Mutating an antibody Fv against an acyl carrier protein

A glutamate in a loop, with an arginine beside it and further glutamates nearby, marks this site on acyl carrier protein from Hyphomicrobiales. Adjoining helices add a patch of hydrophobic side chains. All structures and binding outcomes here are computed, not measured.

Target: MMTADEARGMVLSVLQNLELIDEKQMRELLGTRILDIELAGLGIDSMKVVDLCVGLEERIGREVEVEELIENPSVNSLAAHFAKG

Starting Fv: VH: DVQLQESGPSLVKPSQTLSLTCSVTGDSITNKRWSWIRKFPGNRLEYMGYVNWNGDSYYNPSLKSRISITRDTSKNQYYLDLNSVTTEDTATYYCANTRLSYWGQGTLVTVSA VL: DIVLTQSPATLSVTPGNSVSLSCRASQSIDSFLHWYQQKSHESPRLLIKYASTLVSGIPSRFSGSGSGTDFTLSINSVETEDFGMYFCQQLLTKPRTFGGGTKLEIK

The two are predicted to dock like this:
């Protein structure tokens, strides 16, 4: 079971791999953990939602449903969600 | 290949509990979310709820006081219990993965005195 | 609950012709809409994910379009195996809800 900080780093890594955040945003978000970003603000369309679920599944080792992203619509809320297991 | 199979009674009396089992083969249920859906006479579909990878469940609010969805990972099965049924619960019941890409064959349950 | 209204309720078509089936949502669901086919005596079959993504193994004569509240399933050159029921389903807001269906039948 990962900590909230570990889950946050995982979420940010997946977002960066999908080019949904850039290097500068990654550094800012890693440097200030209370800083948050809404997933809707990243220009996520239906294809990117699927890619995000796949990327998260690969890191977590279970299926990730799109509803988990809808219900936890920011990096920090999604990180908290995955930290609960 | 993943296969889902519903089992349980085809006839249930009003006020009783409808209990169904979904047996899953070809995949483990432990790391996925699993759903129940029903189809009423007249082709109306209703999403009933699901059980999560960690055993937590979600229930459609229209059913929340009457429904329970649970699982047994050692048997690779998950279950539907619907309490206090009436004739309006007569439907074909399907188990499916939550992405709805694998469905059971469906089982007709008739609620009649 | 989000209501999905499908129209028409029944659509009669001669094989070889093309059709469009409508699904309208009571509020915006972005692109969080799936389309299913159900033939007689079969379980539903997923055709289109997220309004426009064709599921692997589904014939290319099927396509989906739309976003927000208005969605369309198109079938180019209907074949005899395409007759049956078609349902839309939204997954943006719990509970997931289905449309009332469109029956596609031979003219």
């Amino acid at each position: 079971m990962m900590t909230a900080d570990e889950a946050r780093g995982m979420v940010l890594s997946v977002l960066q791999n999908l080019e949904l955040i850039d290097e500068k945003q990654m550094r800012e978000l890693l440097g200030t953990r209370i800083l948050d970003i809404e997933l809707a603000g990243l220009g996520i369309d239906s294809m990117k939602v699927v890619d995000l679920c796949v990327g998260l599944e690969e890191r977590i080792g279970r299926e990730v449903e799109v509803e988990e992203l809808i219900e936890n619509p920011s990096v920090n809320s999604l990180a908290a969600h995955f930290a609960k297991g | 290949d993943v296969q889902l199979q519903e089992s349980g009674p085809s006839l249930v009396k009003p006020s009783q509990t409808l209990s169904l089992t979904c047996s899953v083969t070809g995949d483990s249920i432990t790391n996925k979310r699993w759903s129940w859906i029903r189809k009423f006479p007249g082709n109306r579909l209703e999403y009933m709820g699901y059980v999560n990878w960690n055993g937590d469940s979600y229930y459609n609010p229209s059913l929340k006081s009457r429904i329970s969805i649970t699982r047994d990972t050692s048997k690779n099965q998950y279950y539907l219990d619907l309490n206090s049924v009436t004739t309006e619960d007569t439907a074909t019941y399907y188990c499916a993965n939550t992405r709805l890409s694998y469905w059971g064959q469906g089982t007709l349950v008739t609620v009649s005195a | 609950d989000i209501v999905l209204t499908q129209s028409p309720a029944t659509l009669s078509v001669t094989p070889g012709n093309s059709v469009s089936l409508s699904c309208r949502a009571s509020q915006s669901i972005d692109s969080f809409l799936h389309w299913y086919q159900q033939k007689s005596h079969e379980s539903p079959r997923l055709l289109i994910k997220y309004a426009s993504t064709l599921v692997s193994g589904i014939p290319s004569r099927f396509s989906g379009s739309g976003s927000g509240t208005d969605f369309t399933l198109s079938i180019n050159s209907v074949e005899t195996e395409d007759f049956g029921m078609y349902f839309c389903q939204q997954l943006l807001t719990k509970p997931r809800t289905f449309g009332g269906g469109t029956k596609l039948e031979i003219k």

Numbering runs sequentially along each chain. Binder residues are marked VH or VL, and unmarked residues belong to the target. At the start, VH faces the loop around Glu63, while VL lies against Ser46, Val50, Val66 and Ile70 and reaches Glu67 and Glu71. Each design is compared with its parent, the best design up to that point.

Design 1. With VL valine 55 to leucine and VL arginine 96 to threonine, predicted binding is worse. Position 55 makes no steady contact either way. VL Arg96 forms a salt bridge with Glu67 that short, neutral threonine cannot replace, which is the likelier cause.

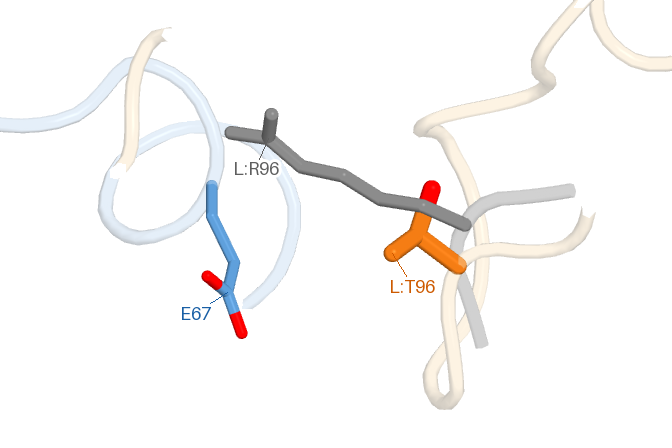
VL arginine 96 to threonine near Glu67, with the old side chain gray, the new one orange and target residues blue. These views use one predicted model apiece and draw its polar contacts as dashes; the text counts only contacts that most of the models share.

Design 2. VH leucine 100 to arginine and VL phenylalanine 32 to tyrosine are predicted to tighten binding. Where leucine made no steady contact, VH Arg100 pairs with Glu57 and Glu63, while VL Tyr32 keeps the packing on Val66 and Ile70. VH Arg33 and VH Asn97 gain hydrogen bonds to Glu63, though VH Arg99 loses its bridge to Glu65 and VL Lys94 its bridge to Glu71. Added positive charge plausibly suits this acidic surface. This design becomes the parent.

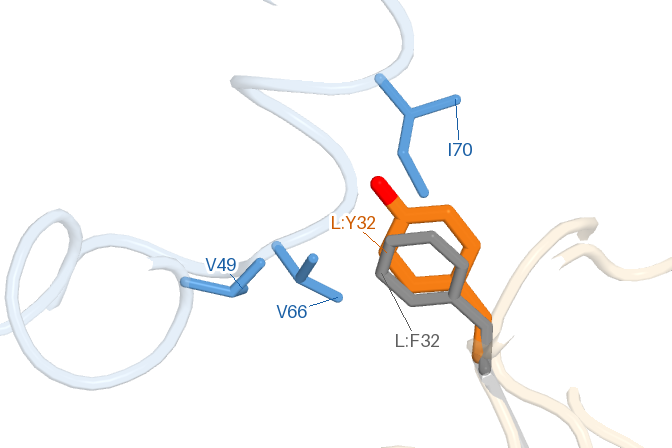
VL phenylalanine 32 to tyrosine, with Val49, Val66 and Ile70.

Design 3. The binder with VH lysine 32 to tyrosine and VL lysine 94 to arginine falls far short of the parent in the model. VL Arg94 trades packing on Glu67 for a salt bridge with Glu71, and VH Tyr32 still packs on Glu63. These contacts do not explain the drop, though removing a positive charge beside Glu63 may contribute.

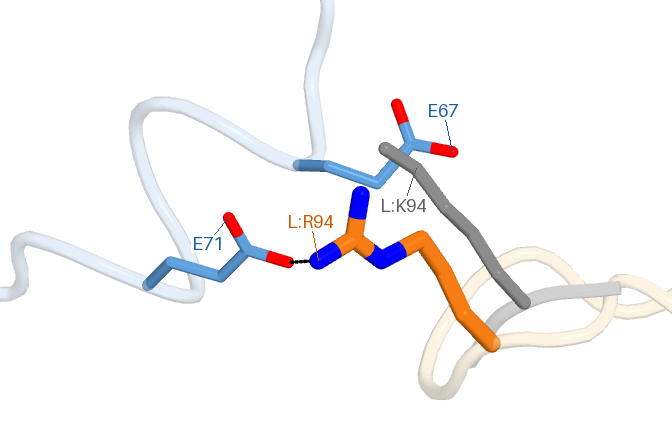
VL lysine 94 to arginine, with Glu67 and Glu71.

Design 4. The variant with VL tyrosine 32 to glutamine and VL serine 52 to alanine loses predicted affinity. Glutamine touches Ile70 but not Val66, and alanine cannot keep serine's hydrogen bond to Ser46. VL Tyr50 also leaves Val49, and VL Leu91 leaves Val66, suggesting looser cover of the hydrophobic patch.

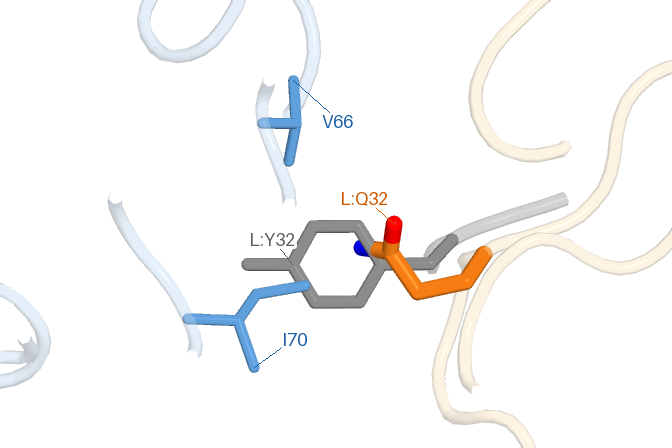
VL tyrosine 32 to glutamine, with Val66 and Ile70.

Design 5. In silico, VH asparagine 97 to aspartate with VH arginine 100 to phenylalanine lowers affinity sharply. Aspartate replaces a hydrogen bond to Glu63 with a nearby like charge, and phenylalanine gives up the salt bridges to Glu57 and Glu63. New bridges from VH Lys32 and VL Lys94 apparently cannot compensate.

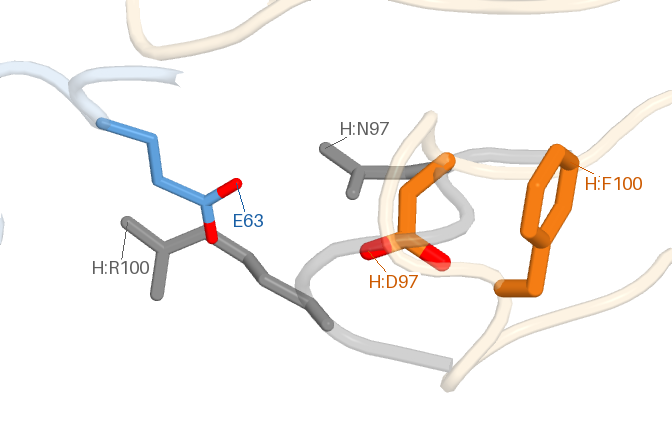
VH arginine 100 to phenylalanine and VH asparagine 97 to aspartate near Glu63, with the old binder laid onto the new pose.

Design 6. Modelling places VH arginine 99 to aspartate with VL arginine 96 to tryptophan far below the parent. No reliable binding geometry emerges. In the parent, VH Arg99 pairs with Glu57 and bonds to the Val64 backbone, while VL Arg96 bridges Glu65 and Glu67. Stripping these charges and adding an acid probably works against the glutamate cluster.

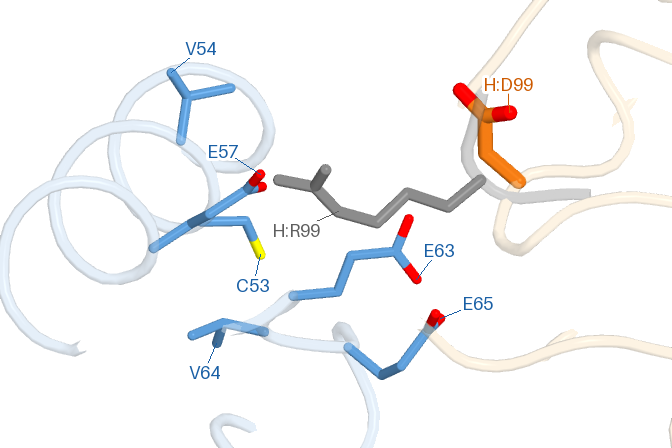
VH arginine 99 to aspartate, laid onto the parent's pose, with Glu57, Glu63, Val64 and Glu65.

Design 7. Under VH arginine 100 to glutamine, VL tyrosine 32 to phenylalanine and VL threonine 53 to lysine, computed binding weakens. Glutamine makes no steady contact, and the Glu63 hydrogen bonds gained in design 2 disappear. VL Lys53 still touches Met47 but lacks threonine's bond to Ser46. Phenylalanine packs as tyrosine does, so the other mutations are the stronger suspects.

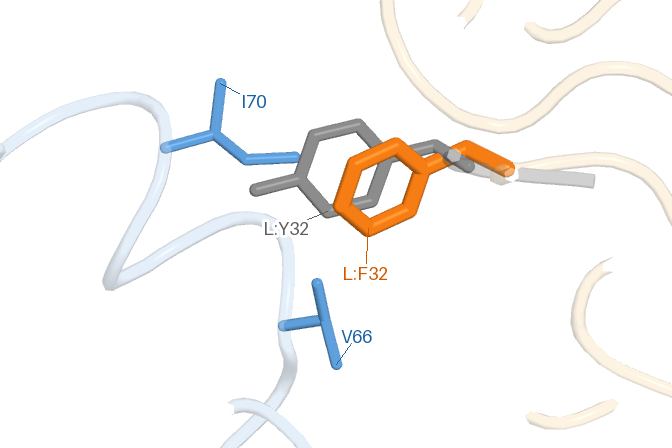
VL tyrosine 32 to phenylalanine, with Val66 and Ile70.

Design 8. VH arginine 33 to asparagine and VL lysine 94 to tryptophan probably leave the Fv binding far less tightly, as the prediction finds no settled complex. The parent's VH Arg33 bonds to Glu63 through its backbone and bridges Glu65 and Glu67, while VL Lys94 rests on Glu67. Neither replacement offers these acids a countercharge.

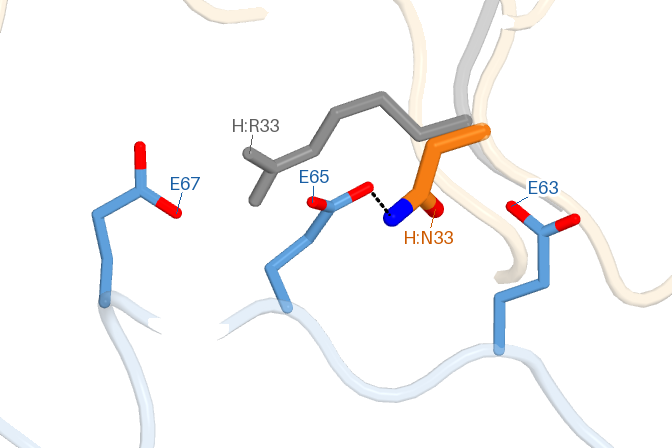
VH arginine 33 to asparagine, with Glu63, Glu65 and Glu67.

Design 9. The binder with VH tryptophan 53 to lysine, VH arginine 99 to asparagine and VH arginine 100 to aspartate is predicted to underperform the parent badly. Its placement is uncertain. The mutations remove a ring that packs on Arg62, Glu65 and Glu68, and turn the CDR-H3 segment facing Glu57 and Glu63 from positive to negative. Either could be responsible.

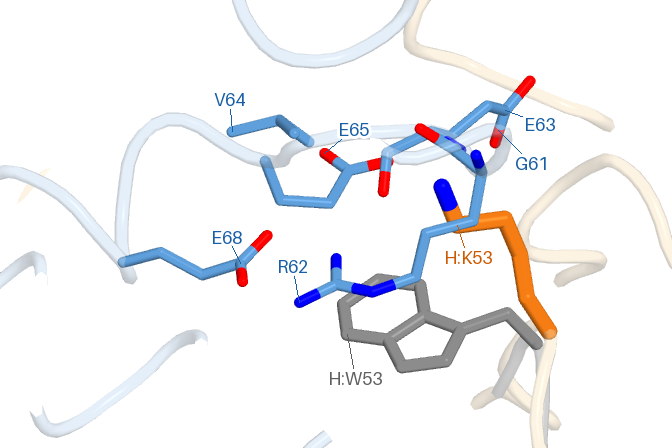
VH tryptophan 53 to lysine, laid onto the parent's pose, with Arg62, Glu65 and Glu68.

Design 10. The variant with VH asparagine 31 to tyrosine, VH lysine 32 to asparagine and VL leucine 92 to arginine loses modelled affinity. VH Tyr31 spreads over the loop and bonds to Glu57, VH Asn32 bonds to Glu63, and VL Arg92 stays on Ile70. However, the hydrogen bonds from VH Arg33 to Glu63 and VL Thr53 to Ser46 vanish. The contacts give no clear verdict, although a charge moves from an acidic neighbour to a hydrophobic one.

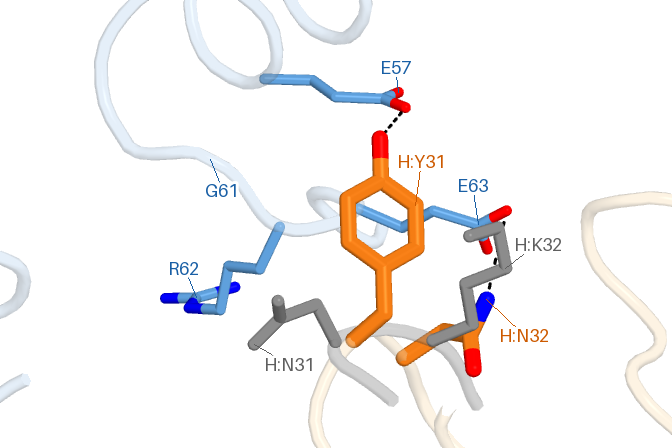
VH asparagine 31 to tyrosine and VH lysine 32 to asparagine, with Glu57, Gly61, Arg62 and Glu63.

Design 11. With VH arginine 33 to glutamine and VL tyrosine 32 to histidine, computed affinity declines steeply. The model cannot dock this Fv with confidence. Glutamine lacks the charge to pair with Glu65 and Glu67, and histidine is a smaller, more polar cover for Val66 and Ile70, so both chains may lose their hold.

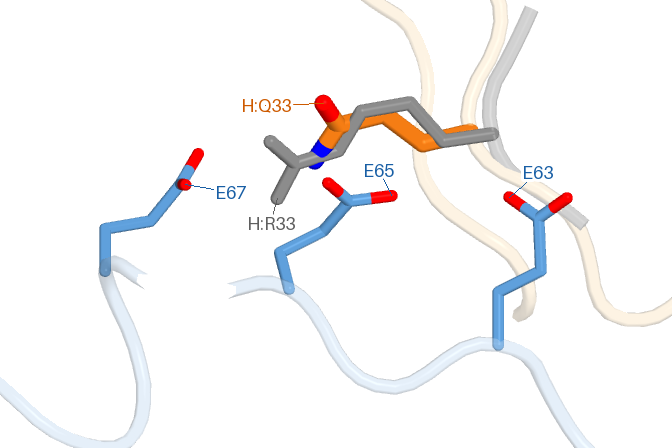
VH arginine 33 to glutamine, with Glu63, Glu65 and Glu67.

Design 12. Prediction puts VH tryptophan 53 to histidine with VL arginine 96 to leucine below the parent. Histidine packs on Arg62 and bonds to it, but no longer reaches Glu65 or Glu68. Leucine abandons the bridges to Glu65 and Glu67, echoing the loss in design 1.

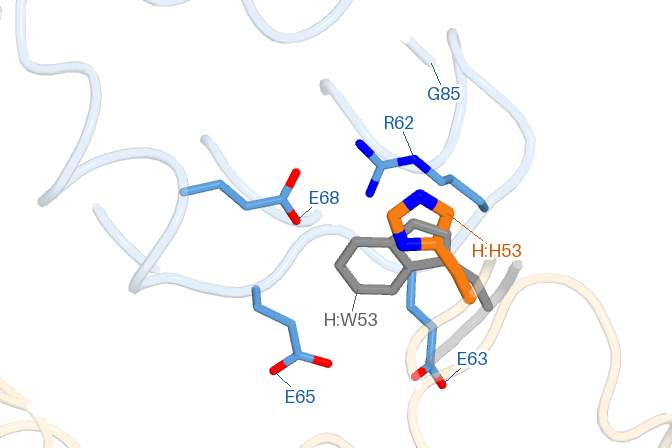
VH tryptophan 53 to histidine, with Arg62, Glu65 and Glu68.

Design 13. Under VH arginine 99 to histidine, VL serine 52 to leucine and VL lysine 94 to arginine, predicted binding is better. Histidine gives up Glu57 and the Val64 backbone but stays packed on Glu63 and Glu65, so a salt bridge here seems dispensable. Leucine packs on Ser46 instead of bonding to it, and VL Lys49 and VL Tyr50 gain backbone hydrogen bonds to that serine. VL Arg94 bridges Glu71, as it did in design 3, which shifts suspicion there toward VH Tyr32. All three mutations pass into the new parent, with no individual credit.

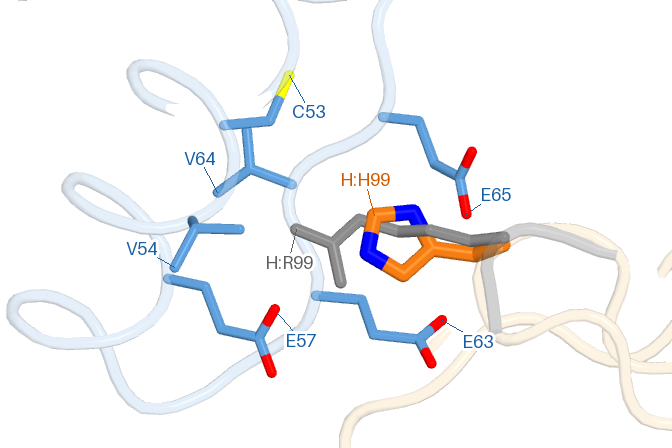
VH arginine 99 to histidine, with Glu57, Glu63, Val64 and Glu65.

Design 14. VH arginine 33 to lysine and VL lysine 49 to glutamate are expected to weaken binding greatly. Lysine retains arginine's contacts and also bridges Glu65. VL Glu49, in the framework, loses its bond to Ser46, and VL Tyr50 leaves that residue too. The charge reversal is the more visible culprit, but a need for arginine itself at VH 33 remains possible.

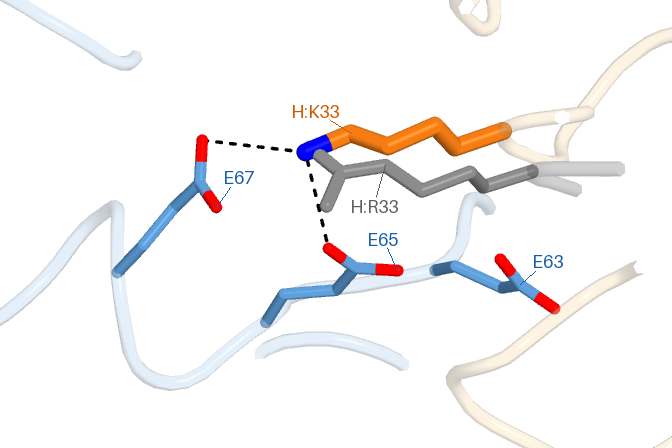
VH arginine 33 to lysine, with Glu63, Glu65 and Glu67.

Design 15. The binder with VH tryptophan 53 to phenylalanine and VL leucine 92 to methionine outbinds the parent in the model. Phenylalanine keeps Arg62 but releases Glu65 and Glu68, and methionine packs on Ile70 as leucine does. The contacts leave the gain unexplained, though they suggest that tryptophan's wider reach is unnecessary. Both mutations are carried forward.

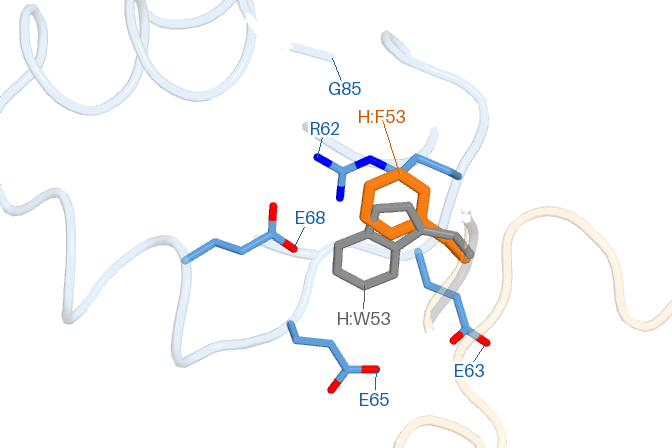
VH tryptophan 53 to phenylalanine, with Arg62, Glu65 and Glu68.

Design 16. The variant with VH arginine 33 to leucine and VH histidine 99 to tyrosine loses much of its predicted affinity. No dependable complex is found. Leucine cannot pair with Glu67, and tyrosine may crowd the place against Glu63 and Glu65 where histidine fits.

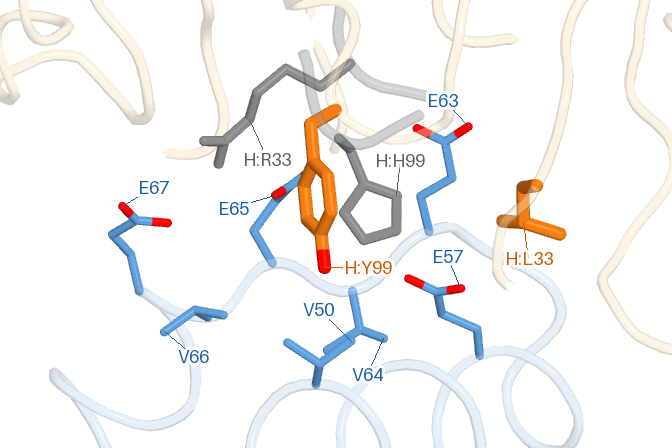
VH histidine 99 to tyrosine and VH arginine 33 to leucine, with Glu63, Glu65 and Glu67.

Design 17. In silico, affinity drops far below the parent's with VH histidine 99 to asparagine and VH arginine 100 to aspartate. Asparagine preserves the packing and adds a hydrogen bond to Glu63. Aspartate exchanges the bridges to Glu57 and Glu63 for a like charge beside Glu63, making repulsion the likely cause. VL Met92 also slips off Ile70.

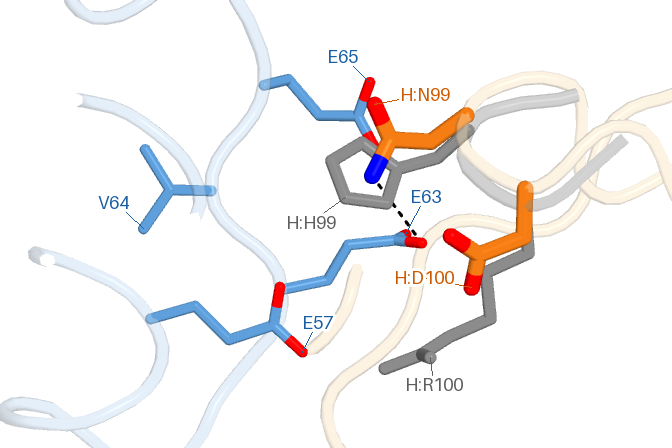
VH histidine 99 to asparagine and VH arginine 100 to aspartate, with Glu57, Glu63 and Glu65.

Design 18. Modelling ranks VH lysine 32 to asparagine with VL tyrosine 50 to threonine far beneath the parent. The Fv has no well-defined position on the target. VL Tyr50 spans Ser46, Val49, Val50 and Val66, probably too broad a surface for threonine to cover, and VH again loses a charge beside Glu63.

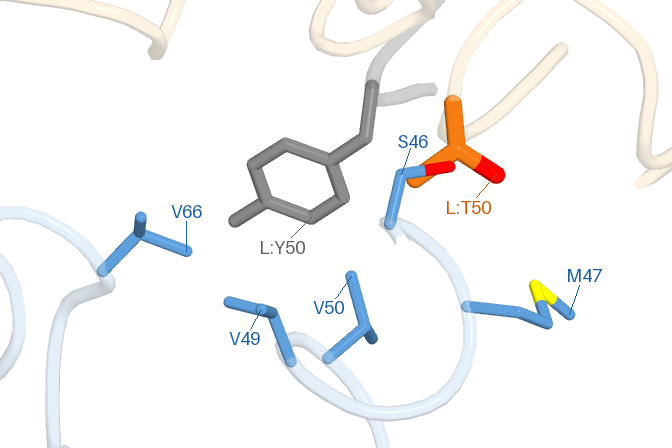
VL tyrosine 50 to threonine, with Ser46, Val49, Val50 and Val66.

Design 15 is the best overall, with a confidently modelled interface and predicted binding far better than the start's. It carries VH Phe53, His99 and Arg100, and VL Tyr32, Leu52, Met92 and Arg94.

Final Fv: VH: DVQLQESGPSLVKPSQTLSLTCSVTGDSITNKRWSWIRKFPGNRLEYMGYVNFNGDSYYNPSLKSRISITRDTSKNQYYLDLNSVTTEDTATYYCANTHRSYWGQGTLVTVSA VL: DIVLTQSPATLSVTPGNSVSLSCRASQSIDSYLHWYQQKSHESPRLLIKYALTLVSGIPSRFSGSGSGTDFTLSINSVETEDFGMYFCQQLMTRPRTFGGGTKLEIK

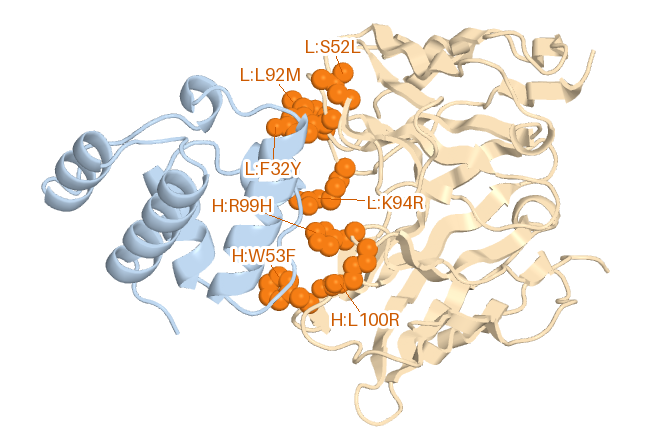
The final complex, with the target pale blue, the binder pale orange and side chains that differ from the start as orange spheres.

The predictions favor positive charge facing the glutamates: VH Arg100 at Glu57 and Glu63, VH Lys32 beside Glu63, VH Arg33 at Glu67, and VL Arg96 at Glu65 and Glu67. Every design that replaces one of these fares worse, though always with other mutations alongside. VL Arg94 extends the pairing to Glu71, while neutral hydrogen bonding from VH Asn97 and packing from VH His99 suit the loop.

Elsewhere they favor aromatic and hydrophobic cover: VL Tyr50 over Val49, Val50 and Val66, VL Tyr32 over Val66 and Ile70, VL Met92 on Ile70, and VH Phe53 on Arg62, with hydrogen bonds from VL Lys49, Tyr50 and Thr53 to Ser46. They argue against acids in CDR-H3 or at VL 49, and against smaller polar replacements for the VL tyrosines. An added hydrogen bond or salt bridge alone is no guarantee of better predicted binding.